# Mutations in a minibinder against the molybdopterin synthase catalytic subunit

The target is the molybdopterin synthase catalytic subunit from Actinomycetota.

Target sequence: MSAVKRAAVVDEPLDAASHSALVEGPGLGAVVTFCGVVRNHDQDRHVVRLDYEAHPTAETVLRRLVEDCLTRHPADAVAVSHRYGSLTVGDPAFVVAVSSAHRREAFDCAEAIVEVVKTELPMWKHQTFGDGTSEWVASA

Starting binder sequence: MSPSEFILLIIAILLIAKKNGGNIDDAFSAIHRLMPKFMKEQKKKNGDKKKNEEIMSIFRKVMKEAYKIFTKQ

Predicted structure:
């Protein structure tokens, strides 16, 4: 039975609670959920819009990153999604839910997934600022 | 390694995979693991945040175009 209940890169709103529900189960005493949301600020600049672009391989990469994290930081179940497309302030862009018998495993795995996705997932974001300027940056 | 040399490495990886009948998606996955390591080293060598963002933007375009070229039917 696969510990990876979901690993998706999608153009639809994300829900943190639904990810937590995907990883629940009897005997799993810990669920850790991380939700990365679009902020109104980046380095003292006012962000009004954020567009994510995903490389066509991004979902395949996400699944492999999660599986690699589970090898190094075992946990019982994982559900991960990253949204692409046009997002506004407050929209969830990235959700990770991890469950395990005990909290240390869930925290360790969730942290590893969040960090590796921020650095390795082939996503790019295009930020539009209040002054009308915009720029492309690497994911997260 | 310079950004130009890294682009050549990307193309070489994809050409070898295509010529040998390898899985192109696996080749892209390998490149995606290498790219953040390259960018980490690039940032150590060059503290100019704007220049590093331009390099990343070039890589974005290269990766998108390479996918179209190497997976075209």
């Amino acid at each position: 039975m696969s510990a990876v209940k979901r690993a998706a890169v999608v153009d639809e709103p994300l829900d943190a609670a639904s990810h937590s529900a995907l990883v629940e189960g009897p005997g799993l005493g810990a669920v850790v959920t991380f939700c990365g949301v679009v902020r109104n600020h980046d380095q003292d600049r006012h962000v009004v819009r954020l567009d994510y672009e995903a490389h066509p391989t991004a979902e395949t990469v996400l699944r492999r990153l999660v599986e690699d994290c589970l090898t190094r930081h075992p946990a019982d179940a994982v559900a991960v999604s990253h949204r692409y497309g046009s997002l506004t302030v407050g929209d969830p862009a990235f959700v990770v839910a991890v469950s395990s018998a005990h909290r240390r495993e869930a925290f360790d795995c969730a942290e590893a997934i969040v960090e590796v996705v921020k650095t390795e997932l082939p996503m790019w974001k295009h930020q539009t600022f209040g002054d009308g300027t915009s720029e492309w940056v690497a994911s997260a | 390694m310079s950004p130009s040399e890294f682009i050549l490495l990307i193309i070489a990886i994809l050409l070898i995979a295509k010529k040998n009948g390898g899985n192109i998606d696996d080749a892209f996955s390998a490149i995606h693991r290498l790219m953040p390591k390259f960018m980490k080293e690039q940032k150590k060598k060059n503290g100019d945040k704007k220049k590093n963002e331009e390099i990343m933007s070039i890589f974005r375009k290269v990766m998108k175009e390479a996918y179209k070229i190497f997976t075209k039917q």

All structures and outcomes described here are computed predictions, and none has been tested by experiment.

## Candidate 1

E53->N + M63->Q changes the binder's third helix. Binder E53 sits near the like charge of target E135, and the backbone of M63 hydrogen-bonds to target H55.

Predicted affinity is essentially unchanged, and the starting design remains the parent. N53 lies against target E135 and W136 and bonds to the W136 backbone, while Q63 keeps its backbone bond and reaches target W124. Binder H32, however, loses target H55 and T57, which may offset the relief of charge repulsion.

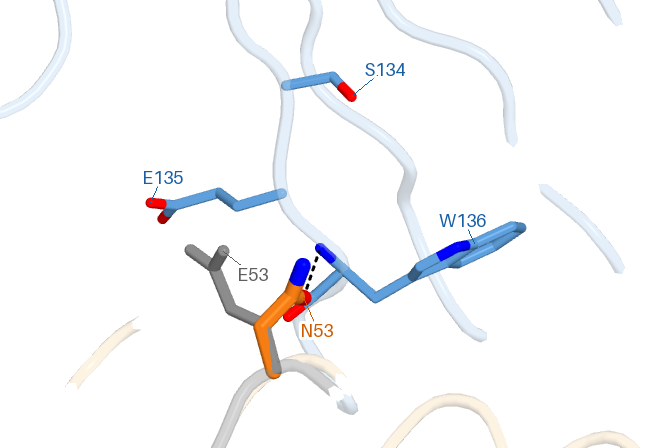
Binder E53->N beside target S134, E135 and W136, with the old side chain in gray, the new one in orange and target residues in blue. Dashes in these pictures mark polar contacts in a single prediction; the text follows the consensus of the predictions, so the two can differ.

## Candidate 2

In P36->R + R60->L, the second-helix proline that rests on target E120 is replaced, along with a third-helix arginine that forms a salt bridge with target E53 and lies against W124 and W136.

The candidate ranks worse, and the model cannot place it reliably. Leucine cannot form the salt bridge, a plausible cost, although R36 may also contribute.

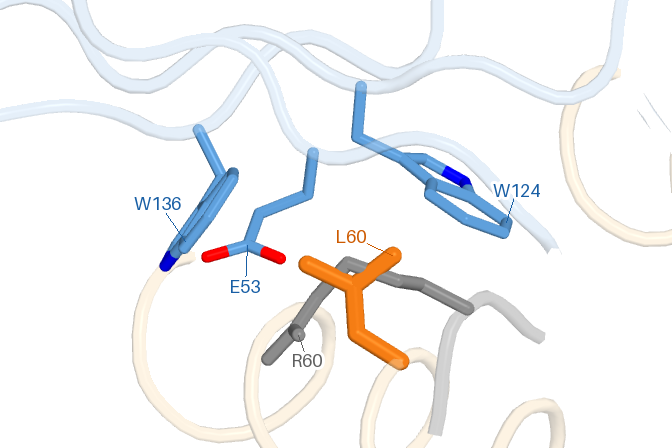
Binder R60->L with target E53, W124 and W136.

## Candidate 3

R60->P + K64->N replaces both binder residues that pair with target E53. R60 also covers target W124 and W136.

By the model, this candidate is less likely to bind, and its position on the target is uncertain. Neither new residue carries a positive charge, and a proline within the third helix probably disrupts its backbone hydrogen bonding.

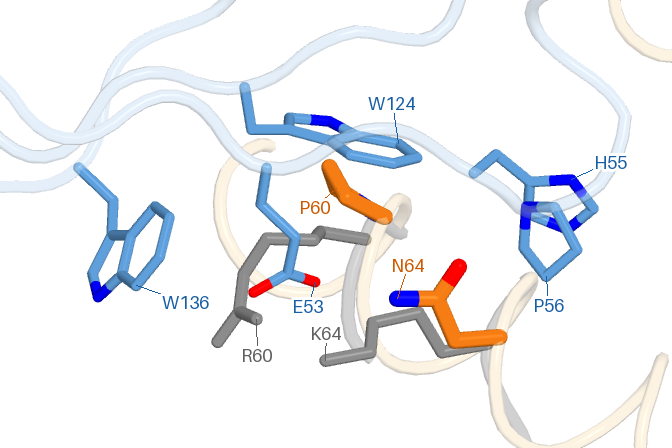
Binder R60->P + K64->N with target E53, H55, P56, W124 and W136.

## Candidate 4

F28->H + Y67->W alters neighboring rings from different binder helices. F28 contacts target H55 and T57, and Y67 contacts H55, P56 and T57.

The calculation disfavors the pair and yields no dependable complex. Histidine is smaller and more polar than phenylalanine, and tryptophan is bulkier than tyrosine, so either could spoil the fit around target H55.

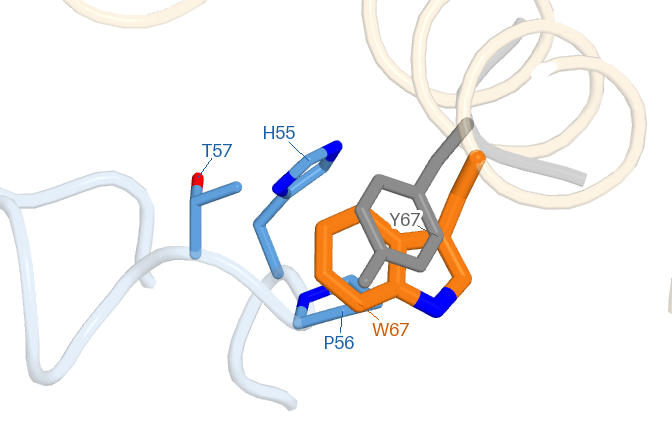
Binder Y67->W with target H55, P56 and T57.

## Candidate 5

R33->K + M63->F changes a second-helix arginine that only grazes target E120 and the methionine whose backbone bonds to target H55.

Predicted affinity falls, with no well-defined binding mode. Lysine preserves the charge, so the rigid ring at position 63 is the more natural suspect, but the mutations are not tested separately.

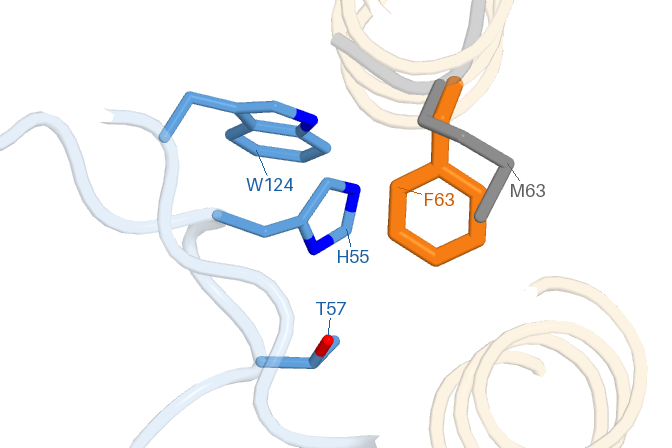
Binder M63->F with target H55, T57 and W124.

## Candidate 6

The mutations are H32->Y + I69->K. Binder H32, in the second helix, touches target H55, V61 and P122 and hydrogen-bonds to T57. I69, in the third, has no consistent target contact.

This candidate ranks worse and does not dock with any certainty. The tyrosine hydroxyl may be hard to accommodate, or lysine may disturb the binder's own packing.

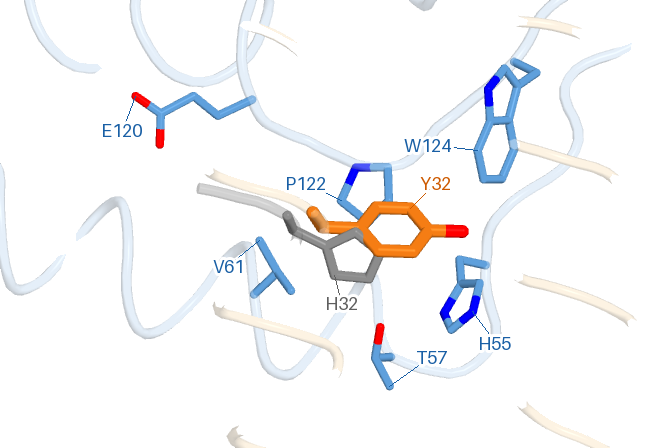
Binder H32->Y with target H55, T57, V61, E120, P122 and W124.

## Candidate 7

F28->L + S29->T changes adjacent second-helix residues. F28 rests against target H55 and T57, while S29 only brushes V61 and R64.

Binding becomes less likely by the model, which finds no trustworthy arrangement. Leucine lacks the flat aromatic face that may suit target H55, although an effect of T29 cannot be excluded.

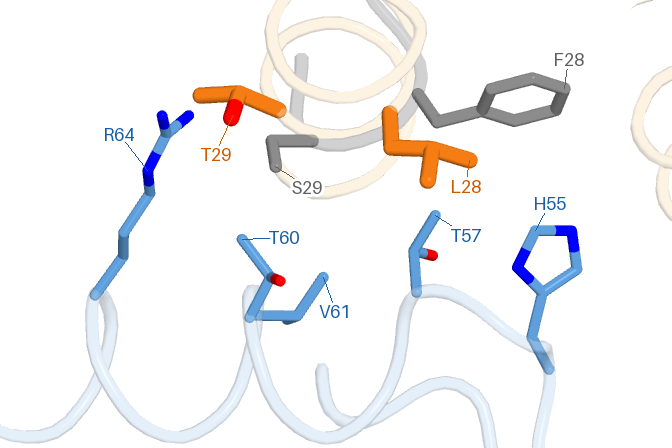
Binder F28->L + S29->T with target H55, T57, T60, V61 and R64.

## Candidate 8

F28->Y + M56->P adds a hydroxyl to the binder ring beside target H55 and T57 and replaces the third-helix methionine lying on target W124 and A138.

The candidate is disfavored by the calculation, and its placement is unresolved. Proline probably distorts the helix as well as removing nonpolar surface, so little can be concluded about Y28.

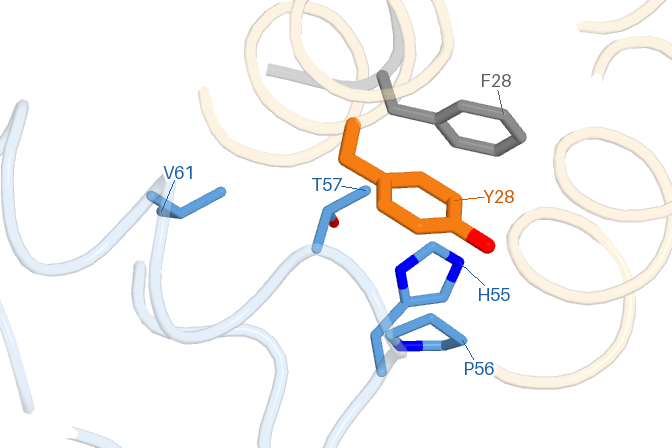
Binder F28->Y with target H55, P56, T57 and V61.

## Candidate 9

P36->W + S57->N replaces the second-helix proline next to target E120 and a third-helix serine with no lasting target contact.

Predicted affinity rises, and this candidate becomes the parent. The binder shifts, with W36 spreading over target W124, W136, V137 and A138 and N57 hydrogen-bonding to W136. Binder M35 reaches target W124 and binder E53 no longer faces the charge of target E135, although H32 loses target H55 and T57. The added nonpolar surface, a more regular helix without proline and the new hydrogen bond could all help.

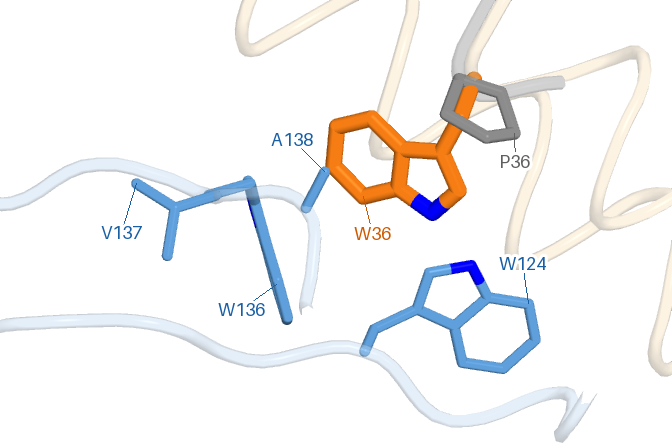
Binder P36->W with target W124, W136, V137 and A138.

## Candidate 10

In E53->Q + K64->D, binder E53 now lies against target E135 and W136 and bonds to the W136 backbone, while K64 forms a salt bridge with target E53.

The candidate ranks far worse, and no reliable complex emerges. Aspartate would put a negative charge next to target E53, a likelier cause than the modest change to glutamine.

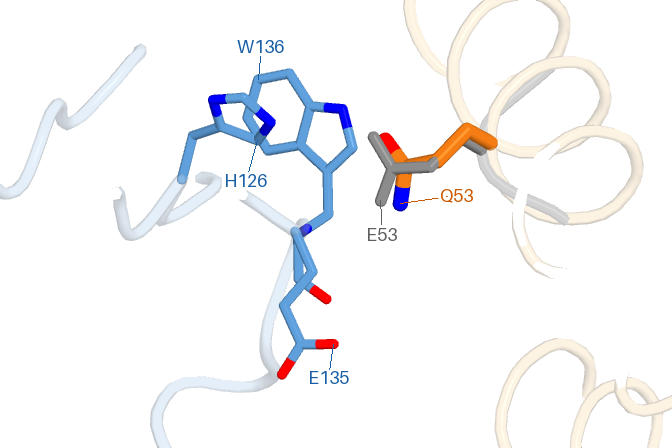
Binder E53->Q with target H126, E135 and W136.

## Candidate 11

E53->S + K64->M revisits the binder glutamate beside target E135 and W136 and the lysine paired with target E53.

Predicted affinity rises sharply, and both mutations pass into the parent. S53 stays near target E135 and keeps the bond to the W136 backbone without bringing a negative charge. M64 gives up the salt bridge but fits against target E53, H55 and W124, suggesting that a long nonpolar chain serves well here. Binder W36 leaves target W124, W136 and V137 and meets T119. The gain cannot be divided between the mutations.

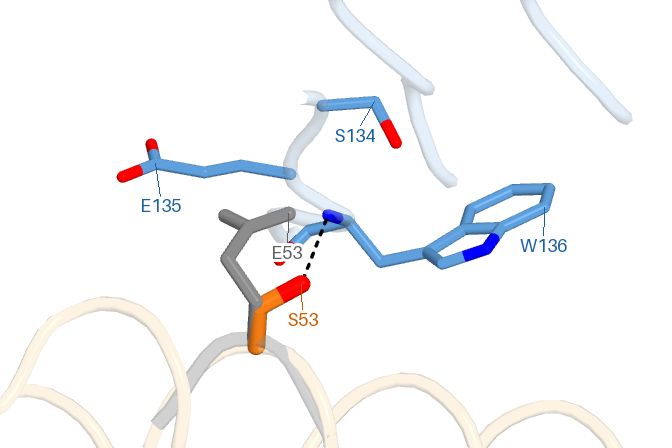
Binder E53->S with target S134, E135 and W136.

## Candidate 12

S29->V + H32->F replaces polar residues on the second helix. In the parent, S29 touches target V61 and hydrogen-bonds to the side chain and backbone of E120. H32 contacts target E120, L121, P122 and W124 and bonds to the L121 backbone.

The calculation favors this candidate, which becomes the parent. The binder shifts again, seating V29 against target T60, V61 and R64 and F32 against H55, P122 and W124. Binder R33 gains a salt bridge with target D68, and W36 bonds to the target E120 backbone. Nonpolar burial and these new partners apparently outweigh the lost hydrogen bonds.

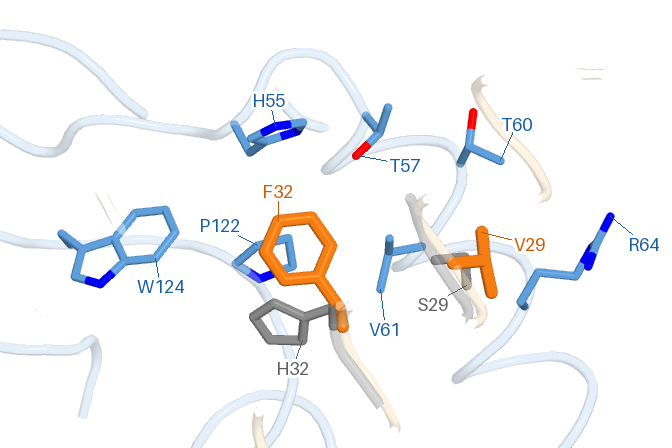
Binder S29->V + H32->F with target H55, T57, T60, V61, R64, P122 and W124.

## Candidate 13

K49->R + Y67->H changes a third-helix lysine with no persistent target contact and the tyrosine covering target H55, P56 and T57.

The model rates this candidate far less likely to bind. R49 forms a salt bridge with target E135 and a hydrogen bond with Q43, but approaches the like charge of R45. H67 no longer reaches target T57, binder D25 also loses T57, and V29 loses T60 and R64. The new polar contacts seem not to compensate for looser packing.

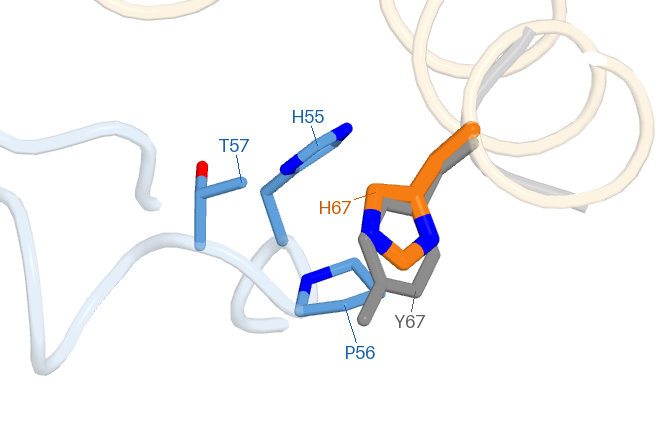
Binder Y67->H with target H55, P56 and T57.

## Candidate 14

M56->T + Y67->H combines the same replacement of the tyrosine at target H55, P56 and T57 with a change to the methionine on W124 and A138.

Predicted affinity falls. Binder T56 touches target V137 and A138 but misses W124, and H67 again misses T57. Both side chains may be too short, although H67 is never tested alone.

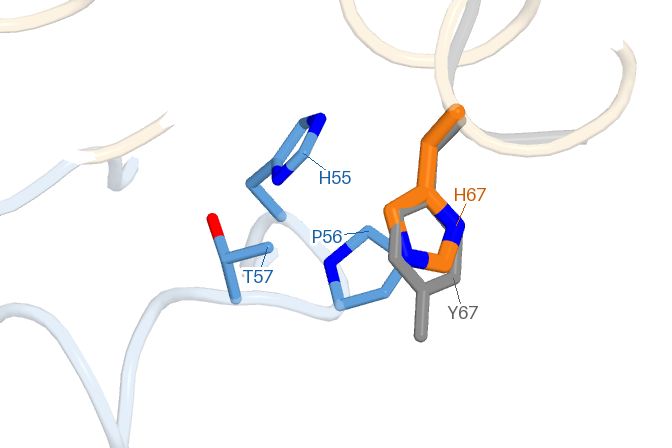
Binder Y67->H with target H55, P56 and T57.

## Candidate 15

V29->Q + M64->T replaces the binder valine against target T60, V61 and R64 and the methionine against target E53, H55 and W124.

The result ranks far worse. Q29 retains only target V61, T64 makes just glancing contact with E53 and H55, and binder R33 loses its salt bridge to target D68. Reduced nonpolar packing on both helices is the likely cause.

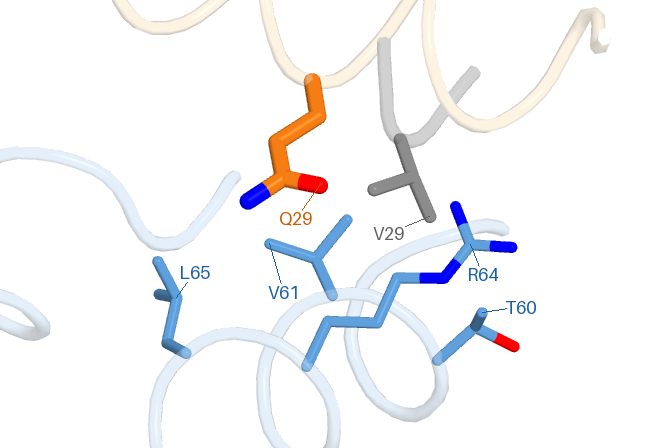
Binder V29->Q with target T60, V61, R64 and L65.

## Candidate 16

F28->L + R33->L changes the binder ring at target H55 and T57 and the arginine that now bridges target D68 and E120.

The calculation strongly disfavors it. L28 keeps target T57 but loses H55, and L33 scarcely reaches E120. Loss of charge pairing with the acidic residues probably compounds the loss of the ring.

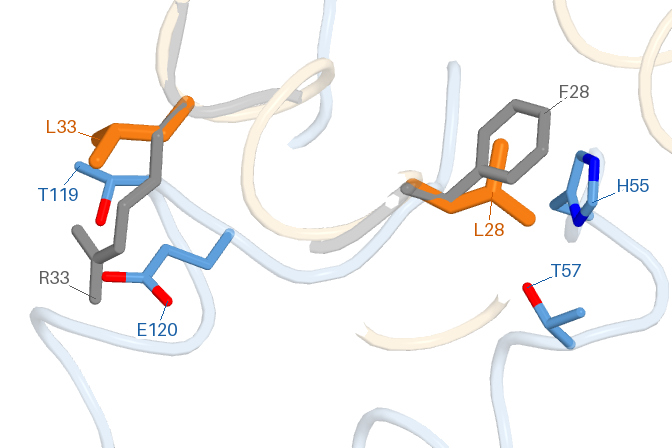
Binder F28->L + R33->L with target H55, T57, T119 and E120.

## Candidate 17

In W36->K + M56->I, the binder tryptophan lies against target E120 and bonds to its backbone, and the methionine contacts target W124 and A138.

This candidate is less likely to bind, by the model. K36 bonds to the backbones of target T119 and A138, while I56 touches W136, V137 and A138 but not W124. Binder F28 loses target T57, and V29 loses T60 and R64, suggesting that the new contacts come at the expense of the second helix's fit.

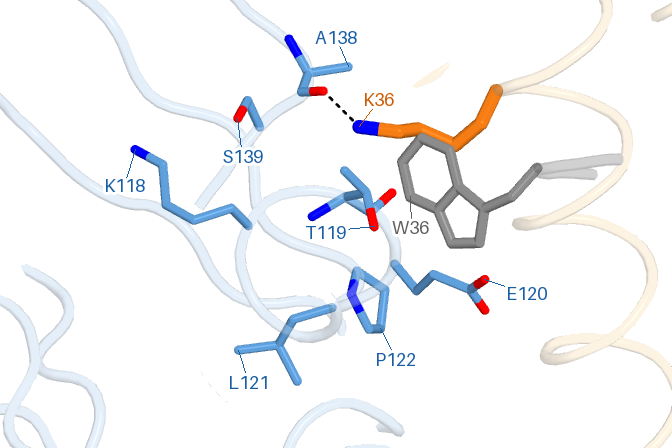
Binder W36->K with target K118, T119, E120, L121, P122, A138 and S139.

## Candidate 18

M56->F + M63->K replaces third-helix methionines, the former against target W124 and A138 and the latter bonded through its backbone to target H55.

Predicted affinity drops steeply, and the binder's position becomes uncertain. A rigid ring may crowd target W124, or lysine may bring charge into a sheltered site, but there are no dependable contacts to decide between these explanations.

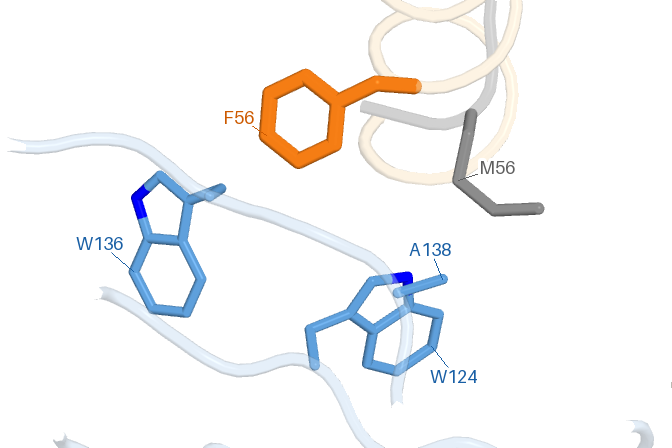
Binder M56->F with target W124, W136 and A138.

## Candidate 19

F28->M + F32->L exchanges second-helix rings for aliphatic chains. F28 contacts target H55 and T57, and F32 contacts H55, P122 and W124.

The candidate ranks far worse. M28 keeps only target H55 and L32 only P122, while binder V29 loses target T60 and R64. Hydrophobicity alone seems insufficient, and the breadth of the rings probably matters.

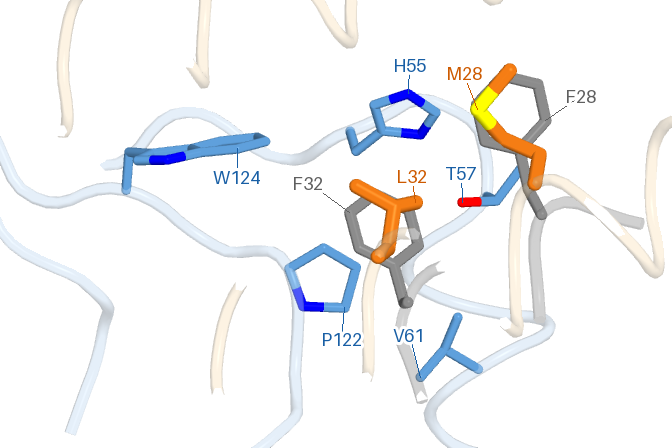
Binder F28->M + F32->L with target H55, T57, V61, P122 and W124.

## Final design and what the predictions favor

Candidate 12 is the best design overall, carrying S29->V + H32->F + P36->W + E53->S + S57->N + K64->M. It ranks far better than the start, and its interface is predicted with confidence.

Final binder sequence: MSPSEFILLIIAILLIAKKNGGNIDDAFVAIFRLMWKFMKEQKKKNGDKKKNSEIMNIFRKVMMEAYKIFTKQ

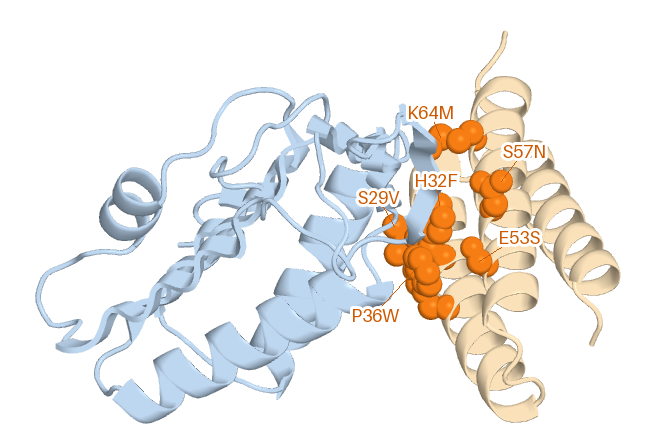
The final complex, with the target in pale blue, the binder in pale orange and side chains that differ from the start as orange spheres.

The predictions favor a largely nonpolar core around target H55 and W124. Binder F28, F32 and Y67 supply rings to the surface formed by target H55, P56, T57, P122 and W124. Flexible methionines at binder positions 56 and 64 reach target W124, compact V29 fits the target helix at T60, V61 and R64, and W36 offers bulk and a hydrogen bond at target E120.

Around this core, the modelled interface pairs binder D26 with target R64, R33 with target D68 and E120, and R60 with target E53. A small neutral residue appears suitable at binder position 53, near target E135, although neither S53 nor N57 holds a steady contact in the final complex.

The calculation disfavors candidates with proline inside the third helix, a short polar or acidic residue at position 64, an uncharged residue at 33 or 60, or replacements for F28, M56 or Y67. Extra hydrogen bonds do not appear to make up for lost core packing. Because every candidate changes a pair of residues, each single-position preference remains an inference.